The target was cathepsin B from Hexamita inflata.

Target sequence: MKEYNEISYQDMPVNEMQQALVKGPITAVFNVYEDFMFYTGGIYEHVYGQLLDYHRAEVVGYDEEAGVEYWKIKLSFGPDFGEKGFVKIAKGQNECQIESYAISYDV

Starting antibody Fv, with heavy (HC) and light (LC) chains each numbered sequentially: VH: QVQLVQSGSEVKKPGASVTVSCKASGYGSPGQIEHWVRQAPGQGLEWIGWIFALLGKKNYGQKFEDRVSMTRETSISTAYMELRSLRSDDTAVYYCLTFRRLPGGLNDYWGQGTLVTVSS VL: DIQMTQSPSTLSASVGDRVTITCRASQTVETELAWYQQKPGKAPNILIYKASRRRNGVPARFSGGGSGTEFTLTISGLQPDDFATYYCQQTYPEPDTFGQGTKVEIK

All structures and effects on binding described here were computed, and only experiments could confirm them.

We began with HC F99→M, in CDR-H3, where the phenylalanine lay against target F38 and Y48. Predicted affinity decreased, and we kept the starting design as the baseline. The variant could not be placed on the target with confidence. A flexible methionine probably made a poor stand-in for a flat ring among those aromatic side chains.

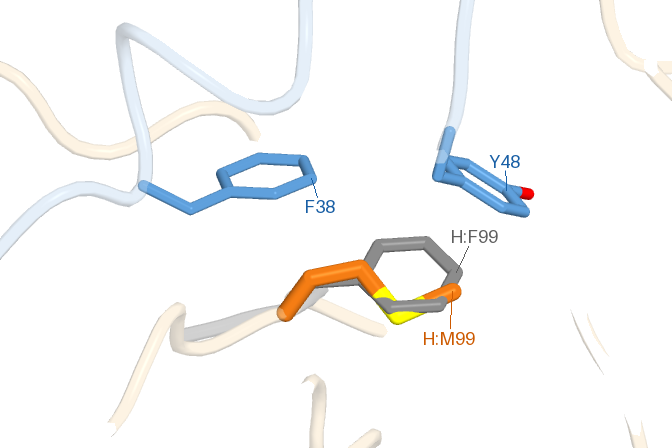
HC F99→M beside target F38 and Y48, with the old side chain gray, the new one orange and target residues blue. The close-ups each come from a single predicted structure, whose polar contacts are dashed; the description keeps to bonds found in a majority of the models.

The next variant combined HC T98→V with LC R53→M. The threonine, in CDR-H3, only grazed target F38, while the arginine, in CDR-L2, formed a salt bridge with target E45 and touched V47. The pair was predicted to bind worse and was dropped. No reliable binding pose emerged, and with two polar groups removed at once, neither substitution could be singled out.

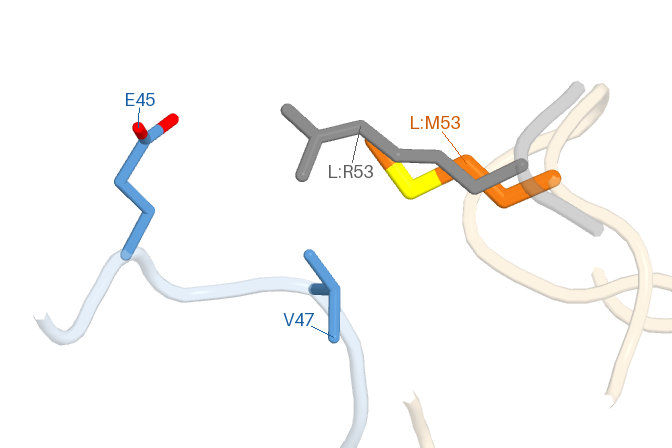
LC R53→M with target E45 and V47.

HC Y27→S replaced a CDR-H1 tyrosine that had no consistent contact with the target. Predicted binding was unchanged, and so was the baseline. The serine did not engage the target either, so the ring seemed to matter little here.

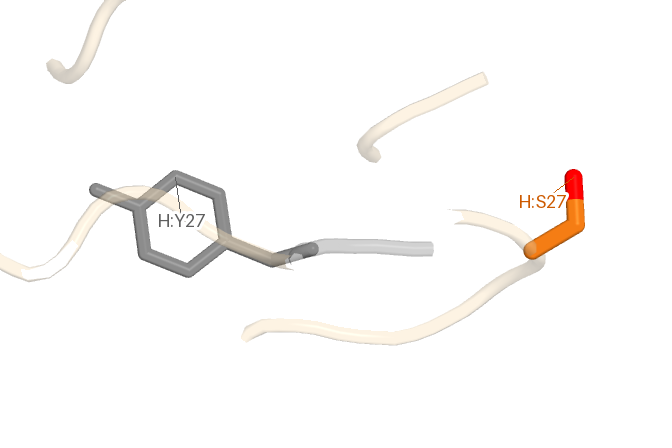
HC Y27→S, with the old binder laid onto the new pose and no target residue close enough to be drawn.

LC R53→Y returned to the arginine that paired with target E45 and touched V47. This variant came out level in the prediction, and the arginine stayed. Tyrosine lost the salt bridge but still covered V47, and LC K50 gained a hydrogen bond to the backbone of target H46. The salt bridge thus looked replaceable, at least when other contacts could compensate.

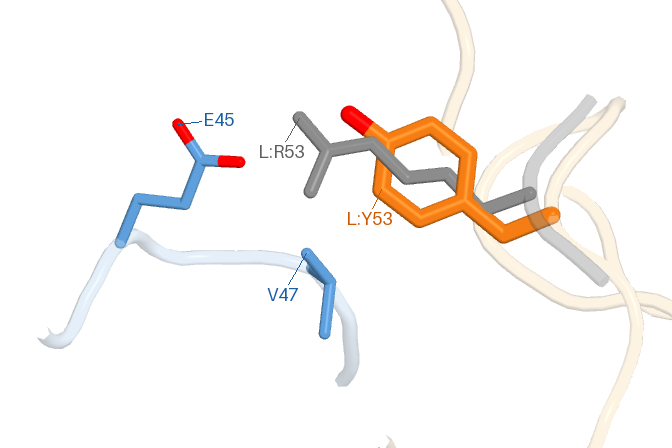
LC R53→Y with target E45 and V47.

In CDR-H3, HC P103→Y changed a proline that rested on G41 and G42 in a target loop. Predicted affinity held steady, so we did not adopt it. The tyrosine touched only G42, while HC W50 gained a hydrogen bond to target Q50 and HC R101 settled against target D35. There was evidently room for a large ring, but no net benefit.

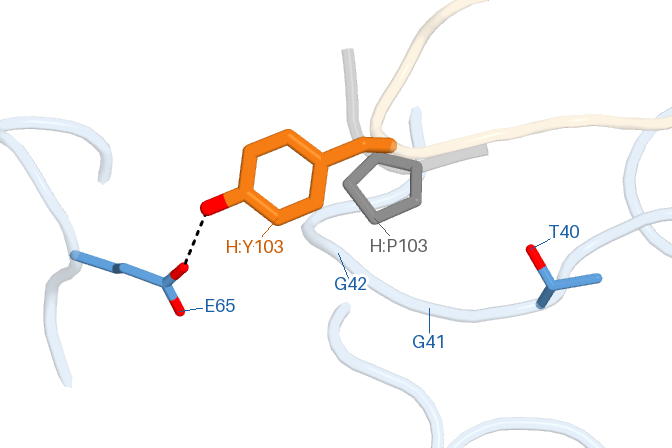
HC P103→Y near target T40, G41, G42 and E65.

HC P103→A put a methyl group in place of the same proline over the target's glycines. It was a poorer predicted binder and was set aside. Its position on the target was uncertain. Alanine may have given up proline's rigidity and contact surface while offering neither bulk nor a polar side chain in return.

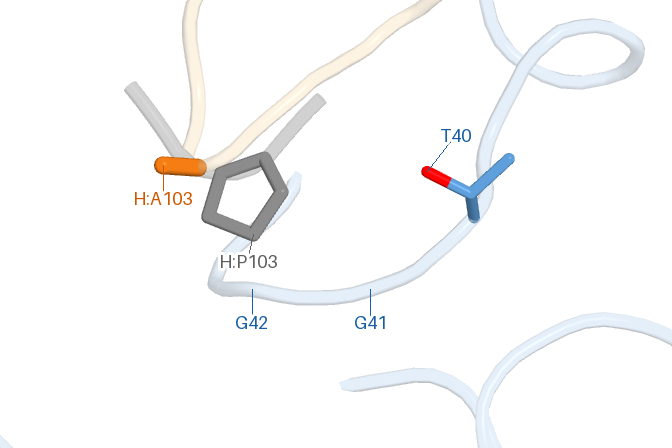
HC P103→A near target T40, G41 and G42.

With HC P103→N, the residue facing target G41 and G42 became a small amide. Predicted binding was improved, and this variant became the baseline. The asparagine made a backbone-to-backbone hydrogen bond with G41. HC L102 now touched G41 too, and HC R101 lay against target D35, although contacts from HC R101 to target Y39 and from LC Y92 to target Q50 were lost. Proline has no backbone NH, but simply restoring one could not be the explanation, since alanine and tyrosine also did that. Asparagine, which is comfortable in turns, may have favored a loop shape suited to the new bond.

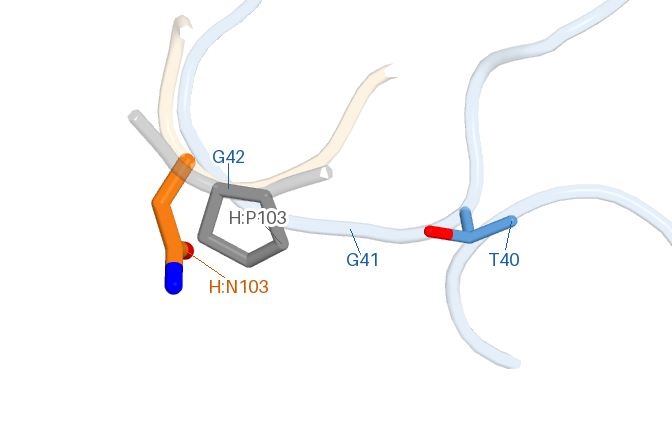
HC P103→N near target T40, G41 and G42.

Next door, HC L102→S shortened the leucine that now lay on target G41. Predicted affinity decreased, and we retained leucine. The modelling gave no dependable complex to inspect. Glycine leaves the target backbone exposed, and serine was plausibly too small to cover it.

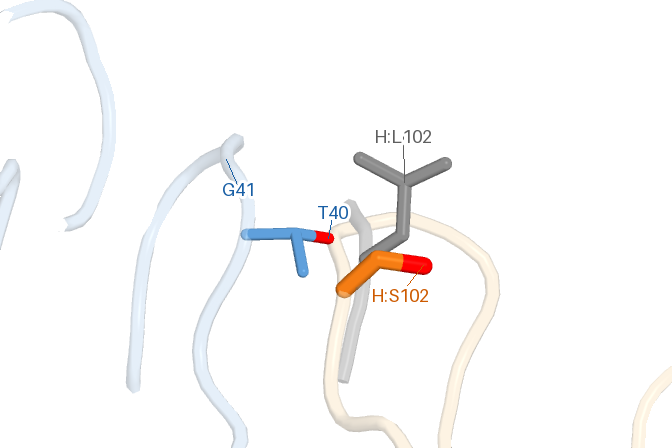
HC L102→S with target T40 and G41.

We then paired HC R100→Y with LC K50→D. The CDR-H3 arginine touched target T40, and the CDR-L2 lysine leaned on target V47. This variant came out behind in the prediction and was not kept. Its binding geometry remained unresolved. Aspartate might have been unwelcome near V47 and the acidic target E45, but the tyrosine could equally have been responsible.

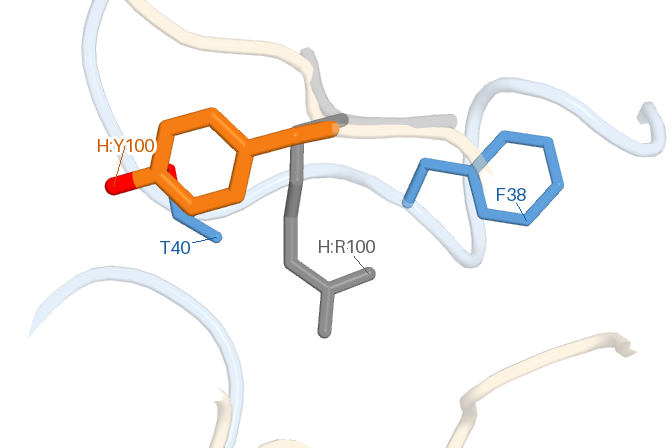
HC R100→Y with target F38 and T40.

HC S29→Y enlarged a CDR-H1 serine that only brushed target M37 and F81. The variant was predicted to bind about as well as the baseline, which we left alone. Tyrosine reached target T40 and F81 and formed a hydrogen bond with the backbone of G82. These added contacts did not explain the flat result.

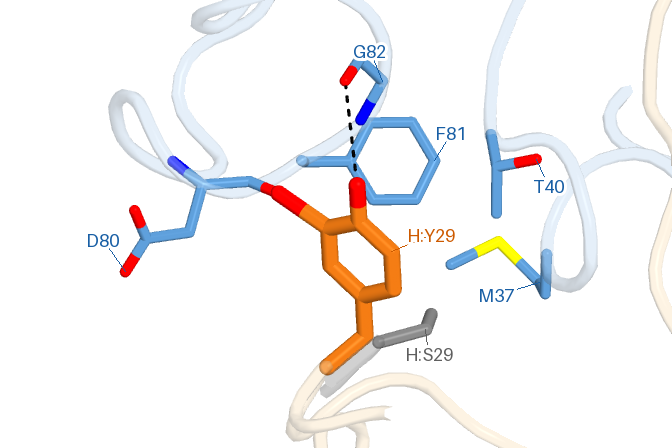
HC S29→Y among target M37, T40, D80, F81 and G82.

Another variant joined HC K57→V and HC R101→N. The lysine, in CDR-H2, hydrogen-bonded to the backbone of target L52. The arginine was extensively engaged, with a salt bridge to target D35, hydrogen bonds to T40 and to the backbones of F38 and E45, and close contact with D35, F38, Y44 and V47. Predicted affinity increased, and both substitutions entered the baseline.

The valine made no lasting target contact. The asparagine traded the salt bridge for a hydrogen bond to target D35, kept the backbone bonds with F38, T40 and E45, and still touched F38 and Y44. Elsewhere, HC W50 gained a hydrogen bond to target E34, and HC N103 reached target G42 and bonded to the backbone of I43. A shorter polar residue may have let CDR-H3 sit closer, although the credit could not be divided between the substitutions.

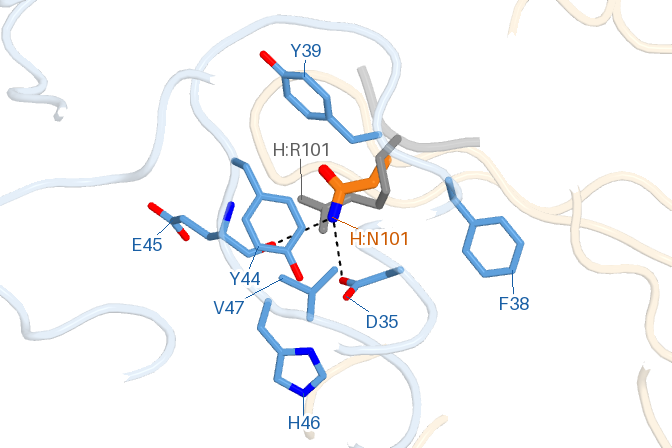
HC R101→N among target D35, F38, Y39, Y44, E45, H46 and V47.

HC L102→Y exchanged the leucine on target G41 for an aromatic residue. The result was a better predicted binder, and we carried it forward. Tyrosine spanned both G41 and G42. A flat ring can lie close against glycine backbone, which would fit the order seen so far in the predictions: tyrosine, then leucine, then serine.

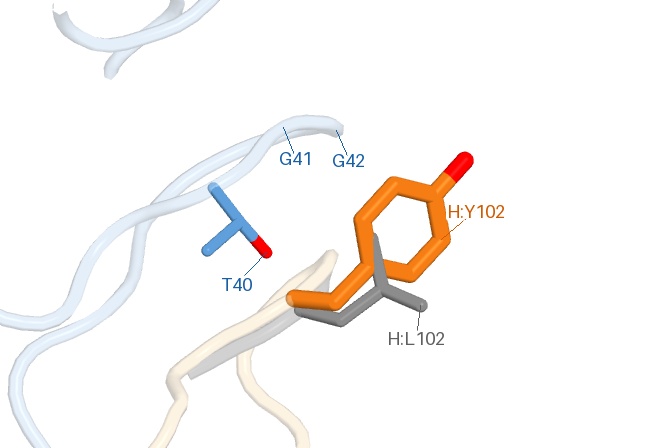
HC L102→Y with target T40, G41 and G42.

HC R100→E reversed the charge of the residue touching target T40. This variant came out ahead in the prediction and became the baseline. Glutamate kept that contact and added a hydrogen bond to T40, though HC Y102 no longer reached target G42. A carboxylate is a good acceptor for a threonine hydroxyl or a backbone NH, so the new bond was a likely source of the gain.

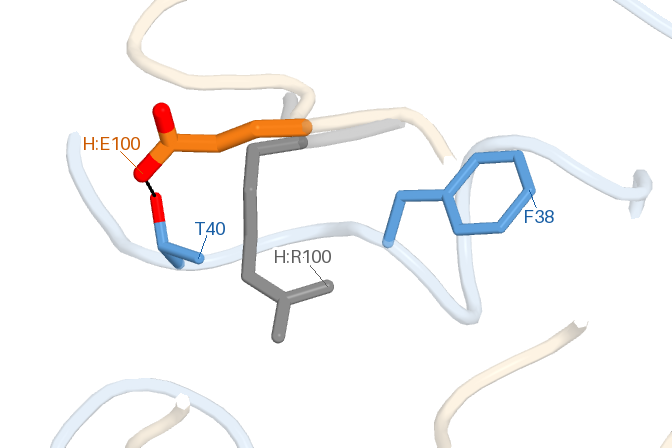
HC R100→E with target F38 and T40.

In CDR-L3, LC T91→V swapped a hydroxyl for a methyl group on a residue lying against target Y48. Predicted binding was unchanged, and we stayed with threonine. Valine touched both Y48 and G49, and HC L106 picked up contact with target F38. The shared branched shape probably mattered more than the hydroxyl.

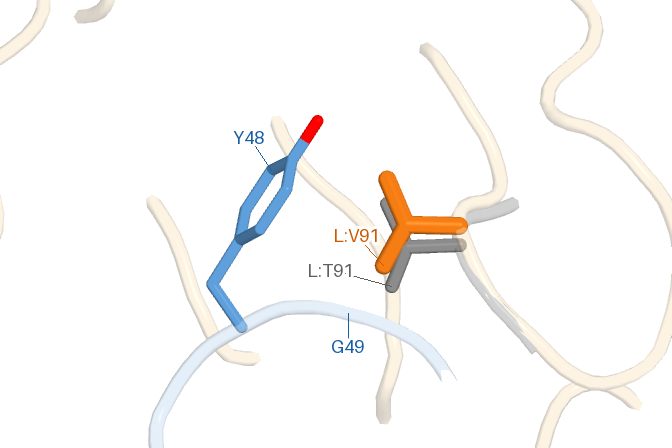
LC T91→V with target Y48 and G49.

HC N101→I replaced the asparagine that hydrogen-bonded to target D35 and the backbones of F38, T40 and E45, and that touched F38 and Y44. Predicted affinity decreased sharply, so asparagine remained. Isoleucine preserved the backbone pairing with F38 and T40, but lost the bonds to D35 and E45 and the contact with Y44. HC L106 also lost touch with target V47. Arginine and asparagine could both donate side-chain hydrogen bonds here, whereas isoleucine pressed a hydrocarbon against D35 and probably left those acceptors unsatisfied.

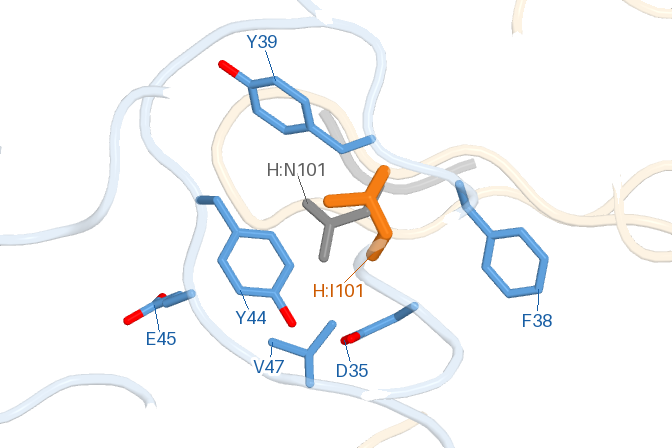
HC N101→I among target D35, F38, Y39, Y44, E45 and V47.

HC Y102→W and LC Y49→W were tested together. The HC tyrosine covered target G41, and the LC tyrosine, a framework residue, rested on target V47. The variant was predicted to bind far worse and was discarded. Both tryptophans kept those contacts, and HC W102 also reached target T40, so the contacts offered no explanation. Extra bulk or a missing hydroxyl at either position might have been responsible.

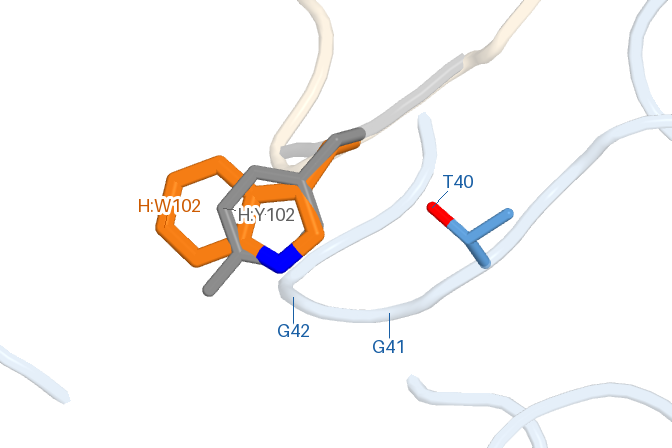
HC Y102→W with target T40, G41 and G42.

HC L106→H altered a CDR-H3 leucine nestled against target V47 and Y48. Predicted binding was reduced, and we kept leucine. Histidine still met Y48 but lost V47, suggesting that its flat, polar ring fitted this hydrophobic patch less well.

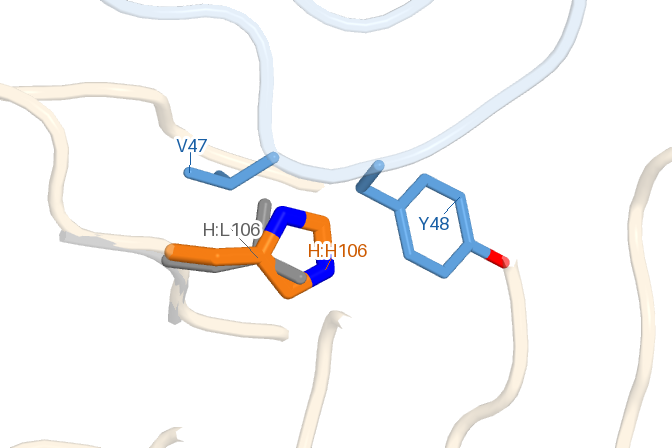
HC L106→H with target V47 and Y48.

HC Q32→G removed a CDR-H1 side chain that had no regular contact with the target. Predicted affinity stayed about the same, and the baseline stood. Glycine made no persistent contact either, consistent with a position that contributed little directly.

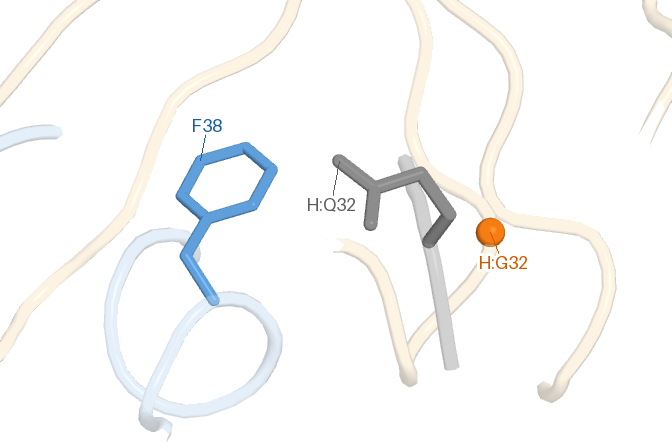
HC Q32→G near target F38.

The best design overall carried HC K57→V, R100→E, R101→N, L102→Y and P103→N, with the LC unaltered. It was predicted to bind far better than the starting antibody, and its interface was modelled with confidence.

Final sequences: VH: QVQLVQSGSEVKKPGASVTVSCKASGYGSPGQIEHWVRQAPGQGLEWIGWIFALLGVKNYGQKFEDRVSMTRETSISTAYMELRSLRSDDTAVYYCLTFENYNGGLNDYWGQGTLVTVSS VL: DIQMTQSPSTLSASVGDRVTITCRASQTVETELAWYQQKPGKAPNILIYKASRRRNGVPARFSGGGSGTEFTLTISGLQPDDFATYYCQQTYPEPDTFGQGTKVEIK

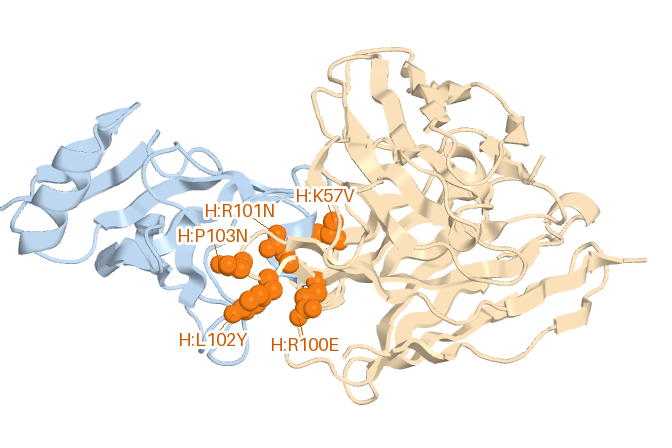
The final complex, with the target pale blue, the binder pale orange and side chains that differ from the start as orange spheres.

For this target, the predictions favored a CDR-H3 that followed the backbone from target F38 to E45 and satisfied its polar groups. That meant an acceptor, glutamate, at HC 100 for target T40, and a hydrogen-bond donor such as asparagine at HC 101 for target D35 and the E45 backbone. Tyrosine at HC 102 covered target G41, while asparagine at HC 103 bonded to the backbones of G41 and I43.

They also favored keeping the hydrophobic contacts, with an aromatic ring at HC 99 against target F38 and Y48, and leucine at HC 106 against V47 and Y48. LC 91 accepted either threonine or valine. Around these, HC I33, W50 and F52 covered target F38, L52 and M37, and LC Y49 and K50 covered V47. HC H35 and LC E32, Q89 and E94 hydrogen-bonded to target E34, H46, Y48 and Q50, respectively. None of those surrounding residues was varied alone, and LC D96 remained close to the like charge of target E34.

Above all, the predictions argued against a hydrophobic residue like isoleucine at HC 101, and against tryptophans placed together at HC 102 and LC 49. They also disfavored methionine at HC 99, serine at HC 102, alanine at HC 103 and histidine at HC 106. The CDR-H1 substitutions made little difference, and the preference was for well-matched hydrogen bonds and close-fitting side chains in CDR-H3 over simply adding contacts.